The target is the nucleotidyl transferase AbiEii toxin of a type IV toxin–antitoxin system from Actinomycetes, possibly one domain of it: MIERLYEVFATPRPGVVDFCDHCVDAANVTPFTTVPLRHLTSDQVGKFWLKSGTIGDEMFVRYLLPRVMELIALGELEADFFWLRLVAEAYEQGDPREQAAVREYFLATPVALAGLVREGPKAGPLTEWCRTPETLAVLERAALNQPDPSGALSDAHAELEAHLSSK

The starting binder is a 66-residue minibinder: RSRISEDNREFLRALVRKKEEYFRGEARSHDDLFRMLFDELRFLARRLKIDDVTDDDIRRLVDRVL

A model of the two together, with the target as the first chain:
């Protein structure tokens, strides 16, 4: 499921991660250079979220991306507007292999797809792709075939269905 | 001068609201809180290539939340 993302977005672990030492506790950055990517916890990745404007560079974001998406698939990180914006930017900047890997991820991860429909960017190529009959069918199947205690799948399905009907 | 798109405005507004809760616990004063939020948004806008927002736009967004 996730191995394609790790292959396609493969980036060496940084030896140094720049940060604003006024705004950022160095202990919150240390795991990014010392813990293997696949072992970073949602709490450790969450330290990036809190100070995301001041930690690392564009290669660092690309480096983190497969792990962020994996943690979302595992239900350990929320598919919220912030992470989805980063994914959408990577998709837009990506080559065809990168773009295909991102699409495959969302088709295989209905919770993340639901987040993208509801909380993702309102425009751009990933947004356009995720508002189609194909993605609607994925959300419908997921809402019928797996627990949805928060209603996230059902709500995203209803929202997307309404969007497609108004076109 | 620049008119920020509604999508980028809503994204930055949501970001300020969510980060304000965290930064308030770390900030030593109202001015410190403002500076922390301003710096975070300014750098993040550059990272995400949001180029239709000015420093004044960011100040206004932070002011409205604080």
């Amino acid at each position: 499921m996730i191995e394609r993302l790790y292959e396609v977005f493969a980036t060496p672990r940084p030896g140094v991660v720049d940060f604003c030492d006024h705004c950022v506790d160095a202990a919150n950055v240390t795991p990014f250079t010392t813990v293997p990517l696949r072992h970073l916890t949602s709490d450790q990745v969450g330290k990036f979220w809190l100070k995301s404007g001041t930690i690392g560079d564009e290669m660092f974001v690309r480096y983190l991306l497969p792990r962020v998406m994996e943690l979302i698939a595992l239900g350990e990180l929320e598919a919220d507007f912030f992470w989805l914006r980063l994914v959408a930017e990577a998709y837009e900047q990506g080559d065809p292999r990168e773009q295909a890997a991102v699409r495959e991820y969302f088709l295989a991860t209905p919770v993340a797809l639901a987040g993208l429909v509801r909380e993702g960017p309102k425009a751009g190529p990933l947004t356009e792709w995720c508002r189609t009959p194909e993605t609607l069918a994925v959300l419908e199947r997921a809402a019928l075939n797996q627990p949805d205690p928060s209603g996230a799948l059902s709500d995203a399905h209803a929202e997307l269905e309404a969007h497609l009907s108004s076109k | 001068r620049s008119r920020i798109s509604e999508d980028n405005r809503e994204f930055l507004r949501a970001l300020v609201r969510k980060k304000e809760e965290y930064f308030r616990g770390e900030a030593r004063s109202h001015d410190d809180l403002f500076r922390m939020l301003f710096d975070e948004l300014r750098f993040l806008a550059r990272r995400l290539k949001i180029d239709d927002v000015t420093d004044d736009d960011i100040r206004r967004l932070v002011d409205r939340v604080l």

Binder helix 1 lies along the target's W49, L50, F81, F82 and R85, while helix 2 follows the target's K51 and its S52–G53–T54 loop. Nearby are the target's H22, C23, E58, V61, L86, E89 and K122. Every structure and binding effect here comes from computational prediction, not laboratory measurement. Mutations are always in the binder, and each mutant is built on and compared with the baseline, the best design so far.

Is the A14→Q, G25→K, E40→D mutant predicted to bind more strongly or more weakly than the baseline? Neither, about on par, so the baseline stays. In helix 1, Q14 touches target F81 as alanine does, and position 25 makes no lasting contact either way. In helix 2, the shorter D40 gives up a hydrogen bond to target S52 but keeps those to the S52 and G53 backbone, which may be enough.

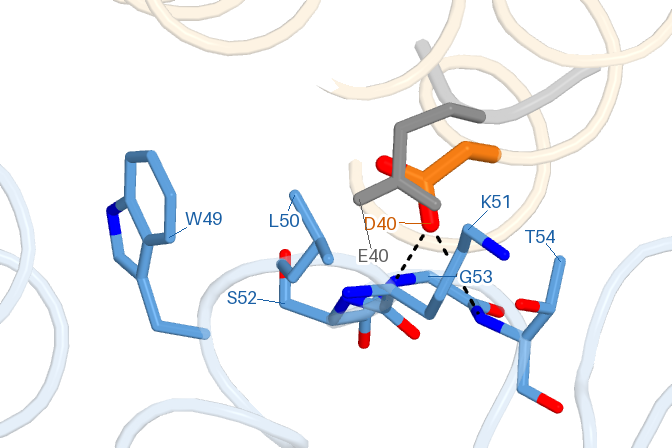
E40→D beside target K51, S52 and G53, with the old side chain gray, the new one orange and target residues blue. In every panel, a dashed line is a polar contact in that particular model; the discussion ignores those that don't recur across predictions.

Are A14→Q and E40→D on their own predicted to be beneficial, detrimental or neutral? Neutral, and neither is kept. Their contacts repeat those just seen. Binder D7 loses its hydrogen bond to the target's K122 backbone, and binder L44 leaves target G53, at no evident cost.

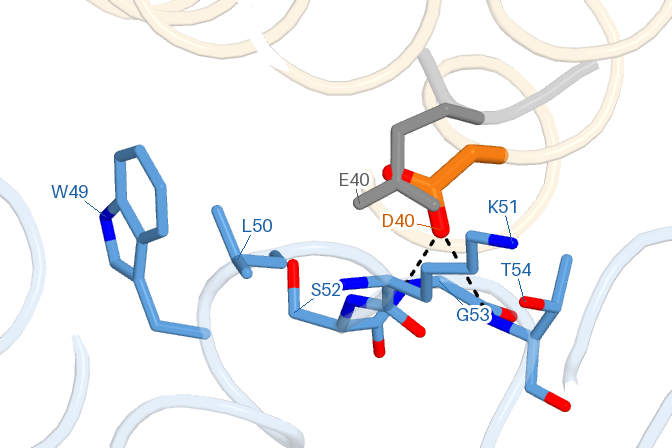
E40→D near target K51, S52 and G53.

Do D7→L and F23→Q weaken or strengthen predicted binding? They weaken it. In helix 1, D7 hydrogen-bonds to the backbone of target K122, which leucine's side chain cannot do, and F23 rests against target K51. The mutant cannot be placed reliably, so either loss could be responsible.

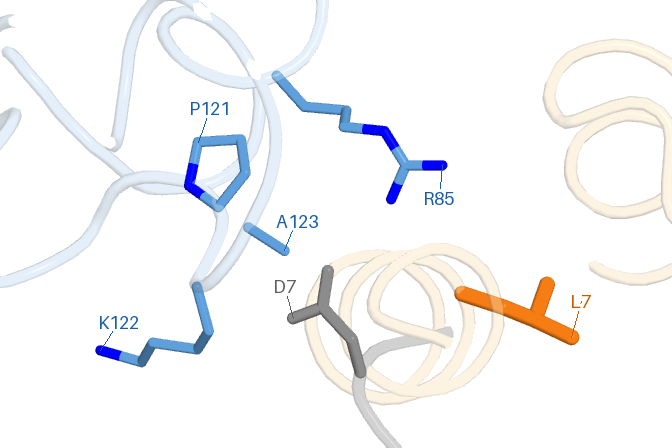
D7→L laid onto the baseline's pose, near target P121, K122 and A123.

Is the D7→Y, K19→M mutant expected to be a stronger or weaker binder? Weaker. Besides replacing D7, it removes the helix 1 amine that hydrogen-bonds to the backbone of target W49 and L50. Methionine has lysine's reach without a donor, a plausible handicap, though the mutant's position is too uncertain to confirm it.

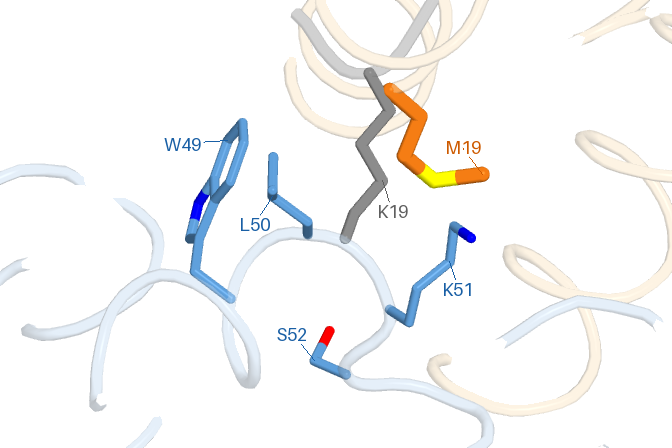
K19→M laid onto the baseline's pose, near target W49 and L50.

Which label fits the prediction for E40→T, R47→N and L48→A: beneficial, detrimental or neutral? Detrimental, with no dependable binding arrangement. In helix 2, E40 and R47 both hydrogen-bond to the backbone of the target's loop, and L48 grazes target R85, L86 and E89. Shortening all three may leave the helix too little grip.

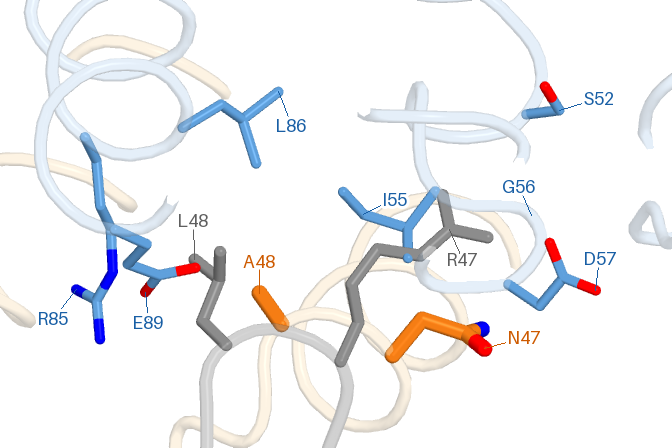
R47→N and L48→A near target S52, I55, G56, R85, L86 and E89.

Do A14→Q, E40→D and F43→G weaken or strengthen modelled binding? They strengthen it, and all three enter the baseline. The first two are neutral as a pair, so the gain points to F43→G. The phenylalanine lies against target G53 and T54, whereas glycine only brushes G53. Binder L48 now settles against target R85, L86 and E89, although binder K18 loses its salt bridge to target D80. Glycine usually destabilizes a helix, but here removing the ring may let helix 2 seat better.

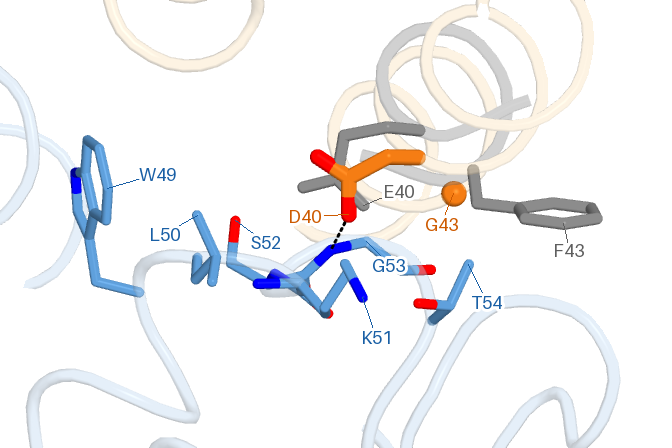
E40→D and F43→G beside target K51, S52, G53 and T54.

Is the E26→R, L48→K, I50→A mutant predicted to be stronger or weaker than this baseline? Much weaker, with no reliable placement. E26 in helix 1 forms a salt bridge with target K51, which arginine would repel. K48 brings a charge to leucine's spot by target R85 and L86, and A50 trims a loop residue that skims R85. The shares of blame are unknown.

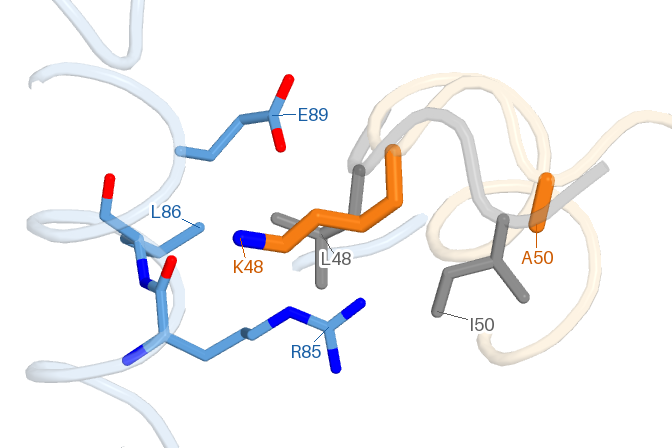
L48→K and I50→A laid onto the baseline's pose, near target R85, L86 and E89.

Are R47→P and L48→I computed to be beneficial, detrimental or neutral? Detrimental. R47 touches target F48 and V61 and hydrogen-bonds to the loop's backbone, while proline only grazes target E58 and V61 and may distort helix 2. I48 trades leucine's snug fit against target R85, L86 and E89 for a backbone hydrogen bond to R85.

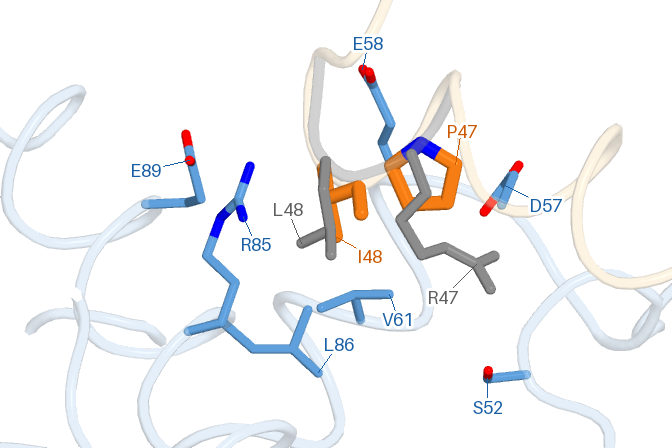
R47→P and L48→I near target E58, V61, R85, L86 and E89.

Do D7→K, L15→I and D32→S weaken or strengthen predicted binding? They weaken it. In helix 1, I15 keeps leucine's contacts with target F81 and F82, but K7 hardly reaches target K122, perhaps because like charges repel. In helix 2, S32 loses aspartate's hydrogen bond to target H22. These polar changes are the more visible suspects.

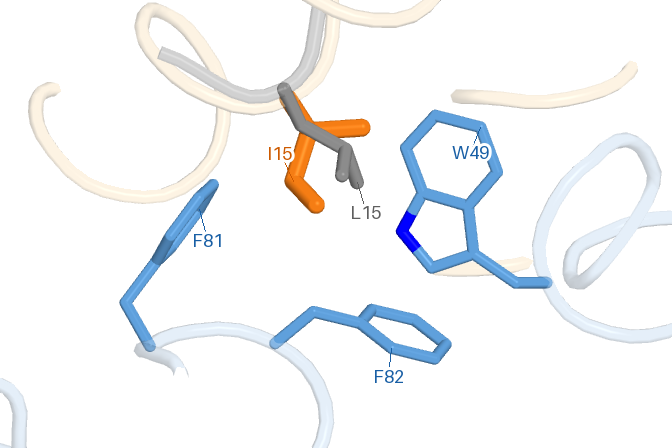
L15→I beside target W49, F81 and F82.

Is the D7→Q, G43→S mutant modelled as stronger or weaker? Weaker, although both new side chains add contact. Q7 hydrogen-bonds to the backbone of target K122 and A123, and S43 presses against target G53. Elsewhere, binder Y22, R47 and L48 lose contacts with target W49, D57 and R85, respectively. Even a small side chain at 43 may nudge helix 2 out of place.

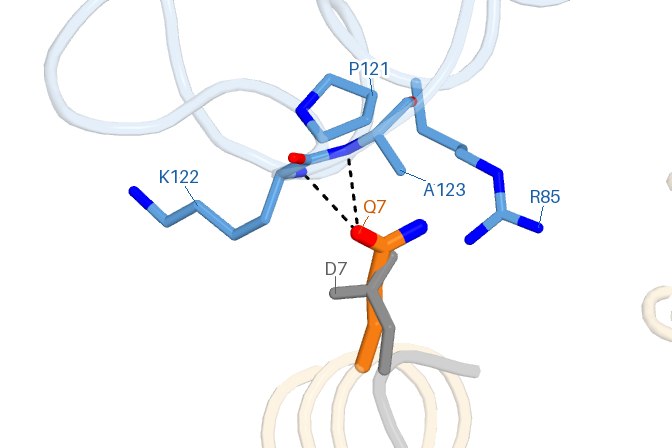
D7→Q near target P121, K122 and A123.

Is the predicted effect of F11→L with L15→E beneficial, detrimental or neutral? Detrimental. Both helix 1 positions lose target F82, L11 also loses target R85, and binder N8 no longer hydrogen-bonds to that arginine. A smaller side chain and a charged one probably cover this aromatic patch poorly, and new contacts from binder K19 and Y22 do not compensate.

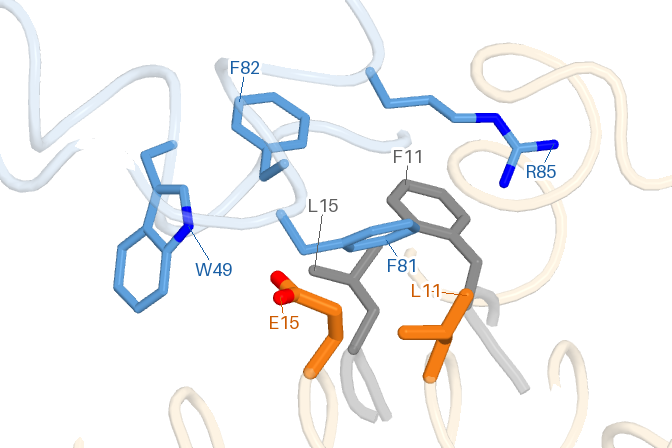
F11→L and L15→E beside target F81, F82 and R85.

Do E26→W and D39→L weaken or strengthen expected binding? Neither; it holds steady, and the baseline stays. W26 gives up the salt bridge to target K51 and finds no lasting partner, suggesting that the bridge is dispensable. In helix 2, L39 skims target C23 and T54 just as aspartate does.

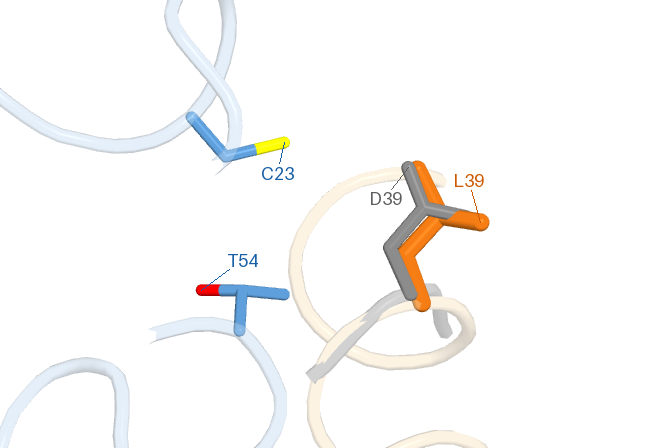
D39→L near target C23 and T54.

Is the F11→L, F23→Y, R28→E mutant predicted to be stronger or weaker? Weaker. L11 again keeps target F81 but loses F82 and R85. Y23 holds target K51 but lets go of L50, and loop position 28 stays clear of the target. Helix 2 gains some contacts while losing hydrogen bonds to the target's loop. The recurring loss at 11 suggests that the ring matters, though it is never changed alone.

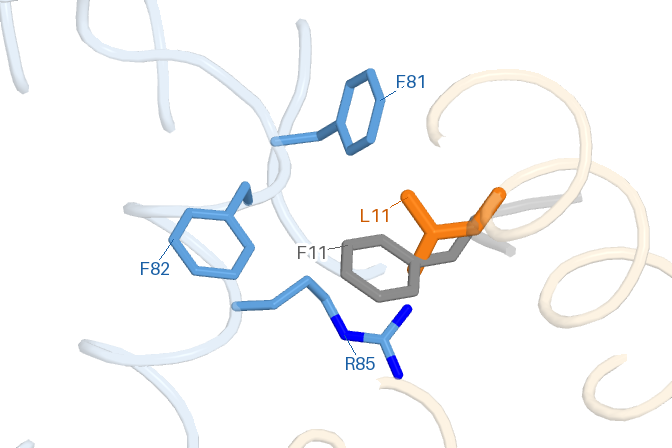
F11→L beside target F81, F82 and R85.

Which label suits the prediction for D39→T and G43→L: beneficial, detrimental or neutral? Detrimental. T39 loses a faint contact with target C23 and T54. L43 meets target G53, but binder L44 loses target F82, and binder R47 loses target F48 and its hydrogen bond to D57. Bulk at 43 again seems to prop the helix away.

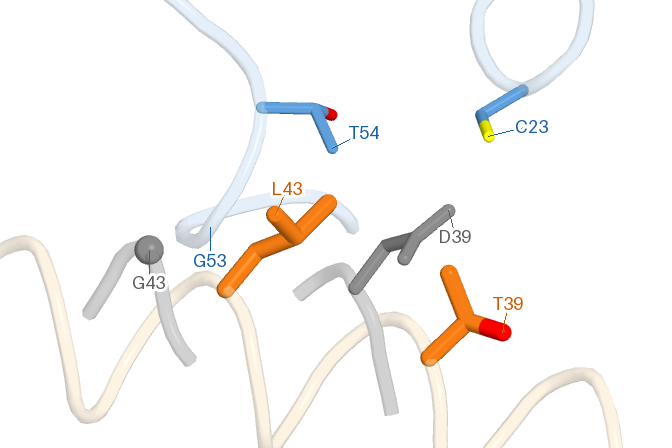
G43→L and D39→T near target C23, G53 and T54.

Do L15→A, R28→A and G43→A weaken or strengthen computed binding? They weaken it. A15 loses target F82 and scarcely reaches F81, while position 28 remains uninvolved. A43 touches target G53, and binder D40, R47 and L48 each lose a contact. Even a methyl may be too much at 43, though the shortened residue 15 could also explain the result.

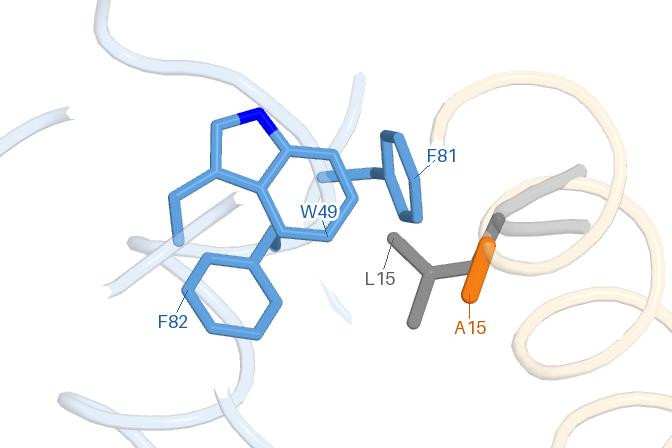
L15→A near target W49, F81 and F82.

Is the M36→A, L48→Y, K49→R mutant expected to be stronger or weaker? Weaker. A36 loses a light touch on target C23 and K51, and R49, in the loop after helix 2, preserves the salt bridge to target E58. Y48 keeps target L86 but exchanges R85 and E89 for V61, while binder L44 and R47 shed contacts. The ring probably fits less well than leucine.

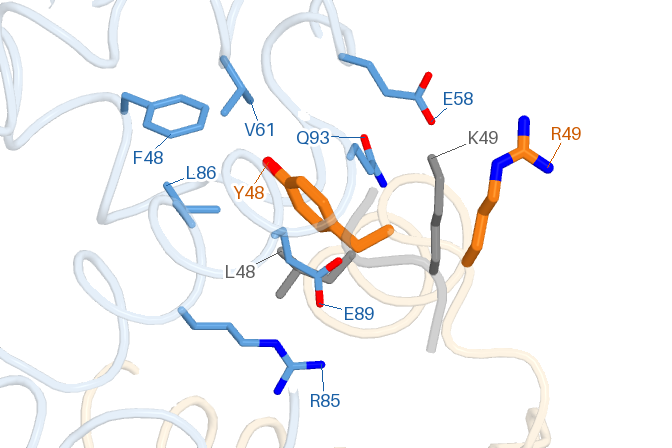
L48→Y and K49→R near target E58, V61, R85, L86 and E89.

Are D40→W and L44→Y predicted to be beneficial, detrimental or neutral? Strongly detrimental, and the mutant finds no credible placement. D40 hydrogen-bonds to the backbone of target S52 and G53, while L44 sits against target S52 and F82. Two large rings probably crowd this close approach, and tryptophan cannot accept those hydrogen bonds.

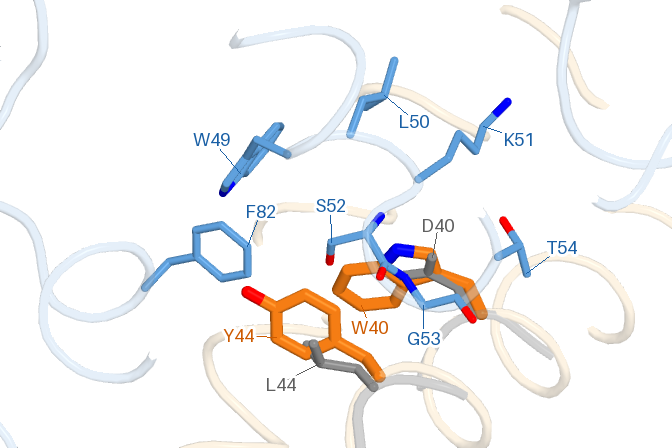
D40→W and L44→Y laid onto the baseline's pose, near target K51, S52, G53 and F82.

Do L44→V and K49→H weaken or strengthen modelled binding? They strengthen it, and both join the baseline. The smaller V44 keeps target S52 but releases F82, and H49 replaces the salt bridge to target E58 with a hydrogen bond to target E89. Binder L15 gains target W49 as binder Y22 leaves it, and binder M36 closes on target C23. Less bulk beside the loop may help, but neither mutation can be credited alone.

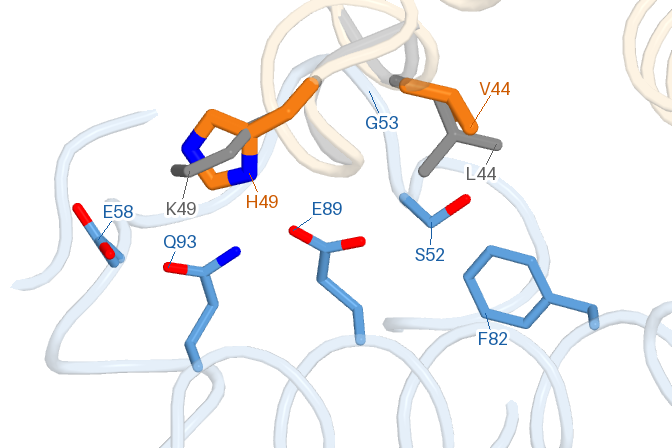
L44→V and K49→H near target S52, E58, F82 and E89.

Is the R47→L, L61→I mutant predicted to be stronger or weaker? Stronger, and both mutations are kept. L47 gives up arginine's contact with target F48 and its hydrogen bonds to the backbone of target S52, I55, G56 and D57, resting instead against target E58 and V61. Position 61, in helix 3, has no lasting target contact either way. Leucine may suit the nonpolar V61 surface and be easier to bury than a charge, though the contacts alone do not explain the gain and I61 could act through the fold.

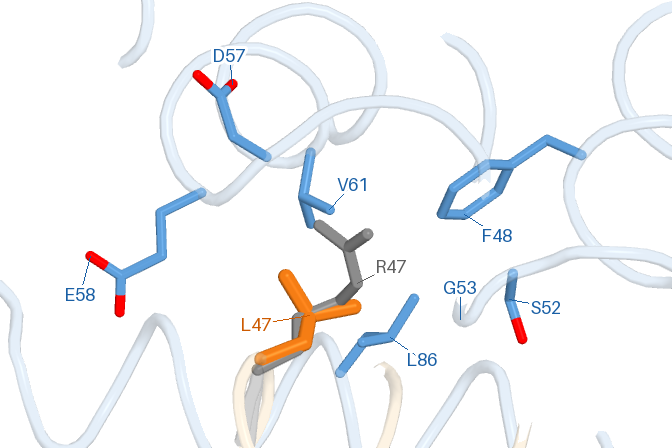
R47→L near target F48, S52, D57, E58 and V61.

This mutant is the best design overall, with a confidently modelled interface and far better predicted binding than the start. It carries A14→Q, E40→D, F43→G, L44→V, R47→L, K49→H and L61→I: RSRISEDNREFLRQLVRKKEEYFRGEARSHDDLFRMLFDDLRGVARLLHIDDVTDDDIRRIVDRVL

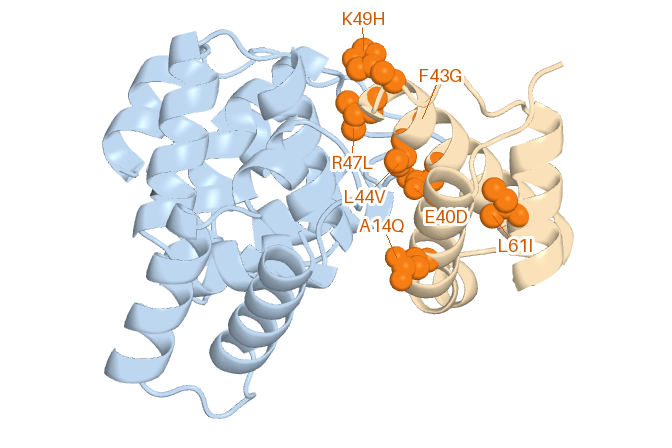
The final complex, with the target pale blue, the binder pale orange and side chains that differ from the start as orange spheres.

On helix 1, the predictions favor hydrophobic cover for the target's aromatic patch: binder F11 against F81, F82 and R85, and binder L15 against W49, F81 and F82. Around these, binder N8 hydrogen-bonds to target R85, binder K19 to target W49 and S52, and binder Y22 and F23 lean against target K51. Binder positions 14, 25, 26 and 39 tolerate some change.

On helix 2, they favor an acid at 40 for the backbone of target S52 and G53, glycine at 43 and a compact valine at 44. Beyond that loop, they favor leucines at 47 and 48 for target V61 and L86, with binder H49 beside the target's glutamates, bonding to E58 in the final model.

The changes to avoid, judged mostly from combined mutations, are a side chain at 43, large rings at 40 and 44, asparagine or proline at 47, and replacing binder F11, L15 or L48. Every mutant that replaces binder D7 also fares worse, although it has no lasting contact in the final model. Above all, the predictions favor leaving room for the target's loop and covering the nonpolar surfaces on either side.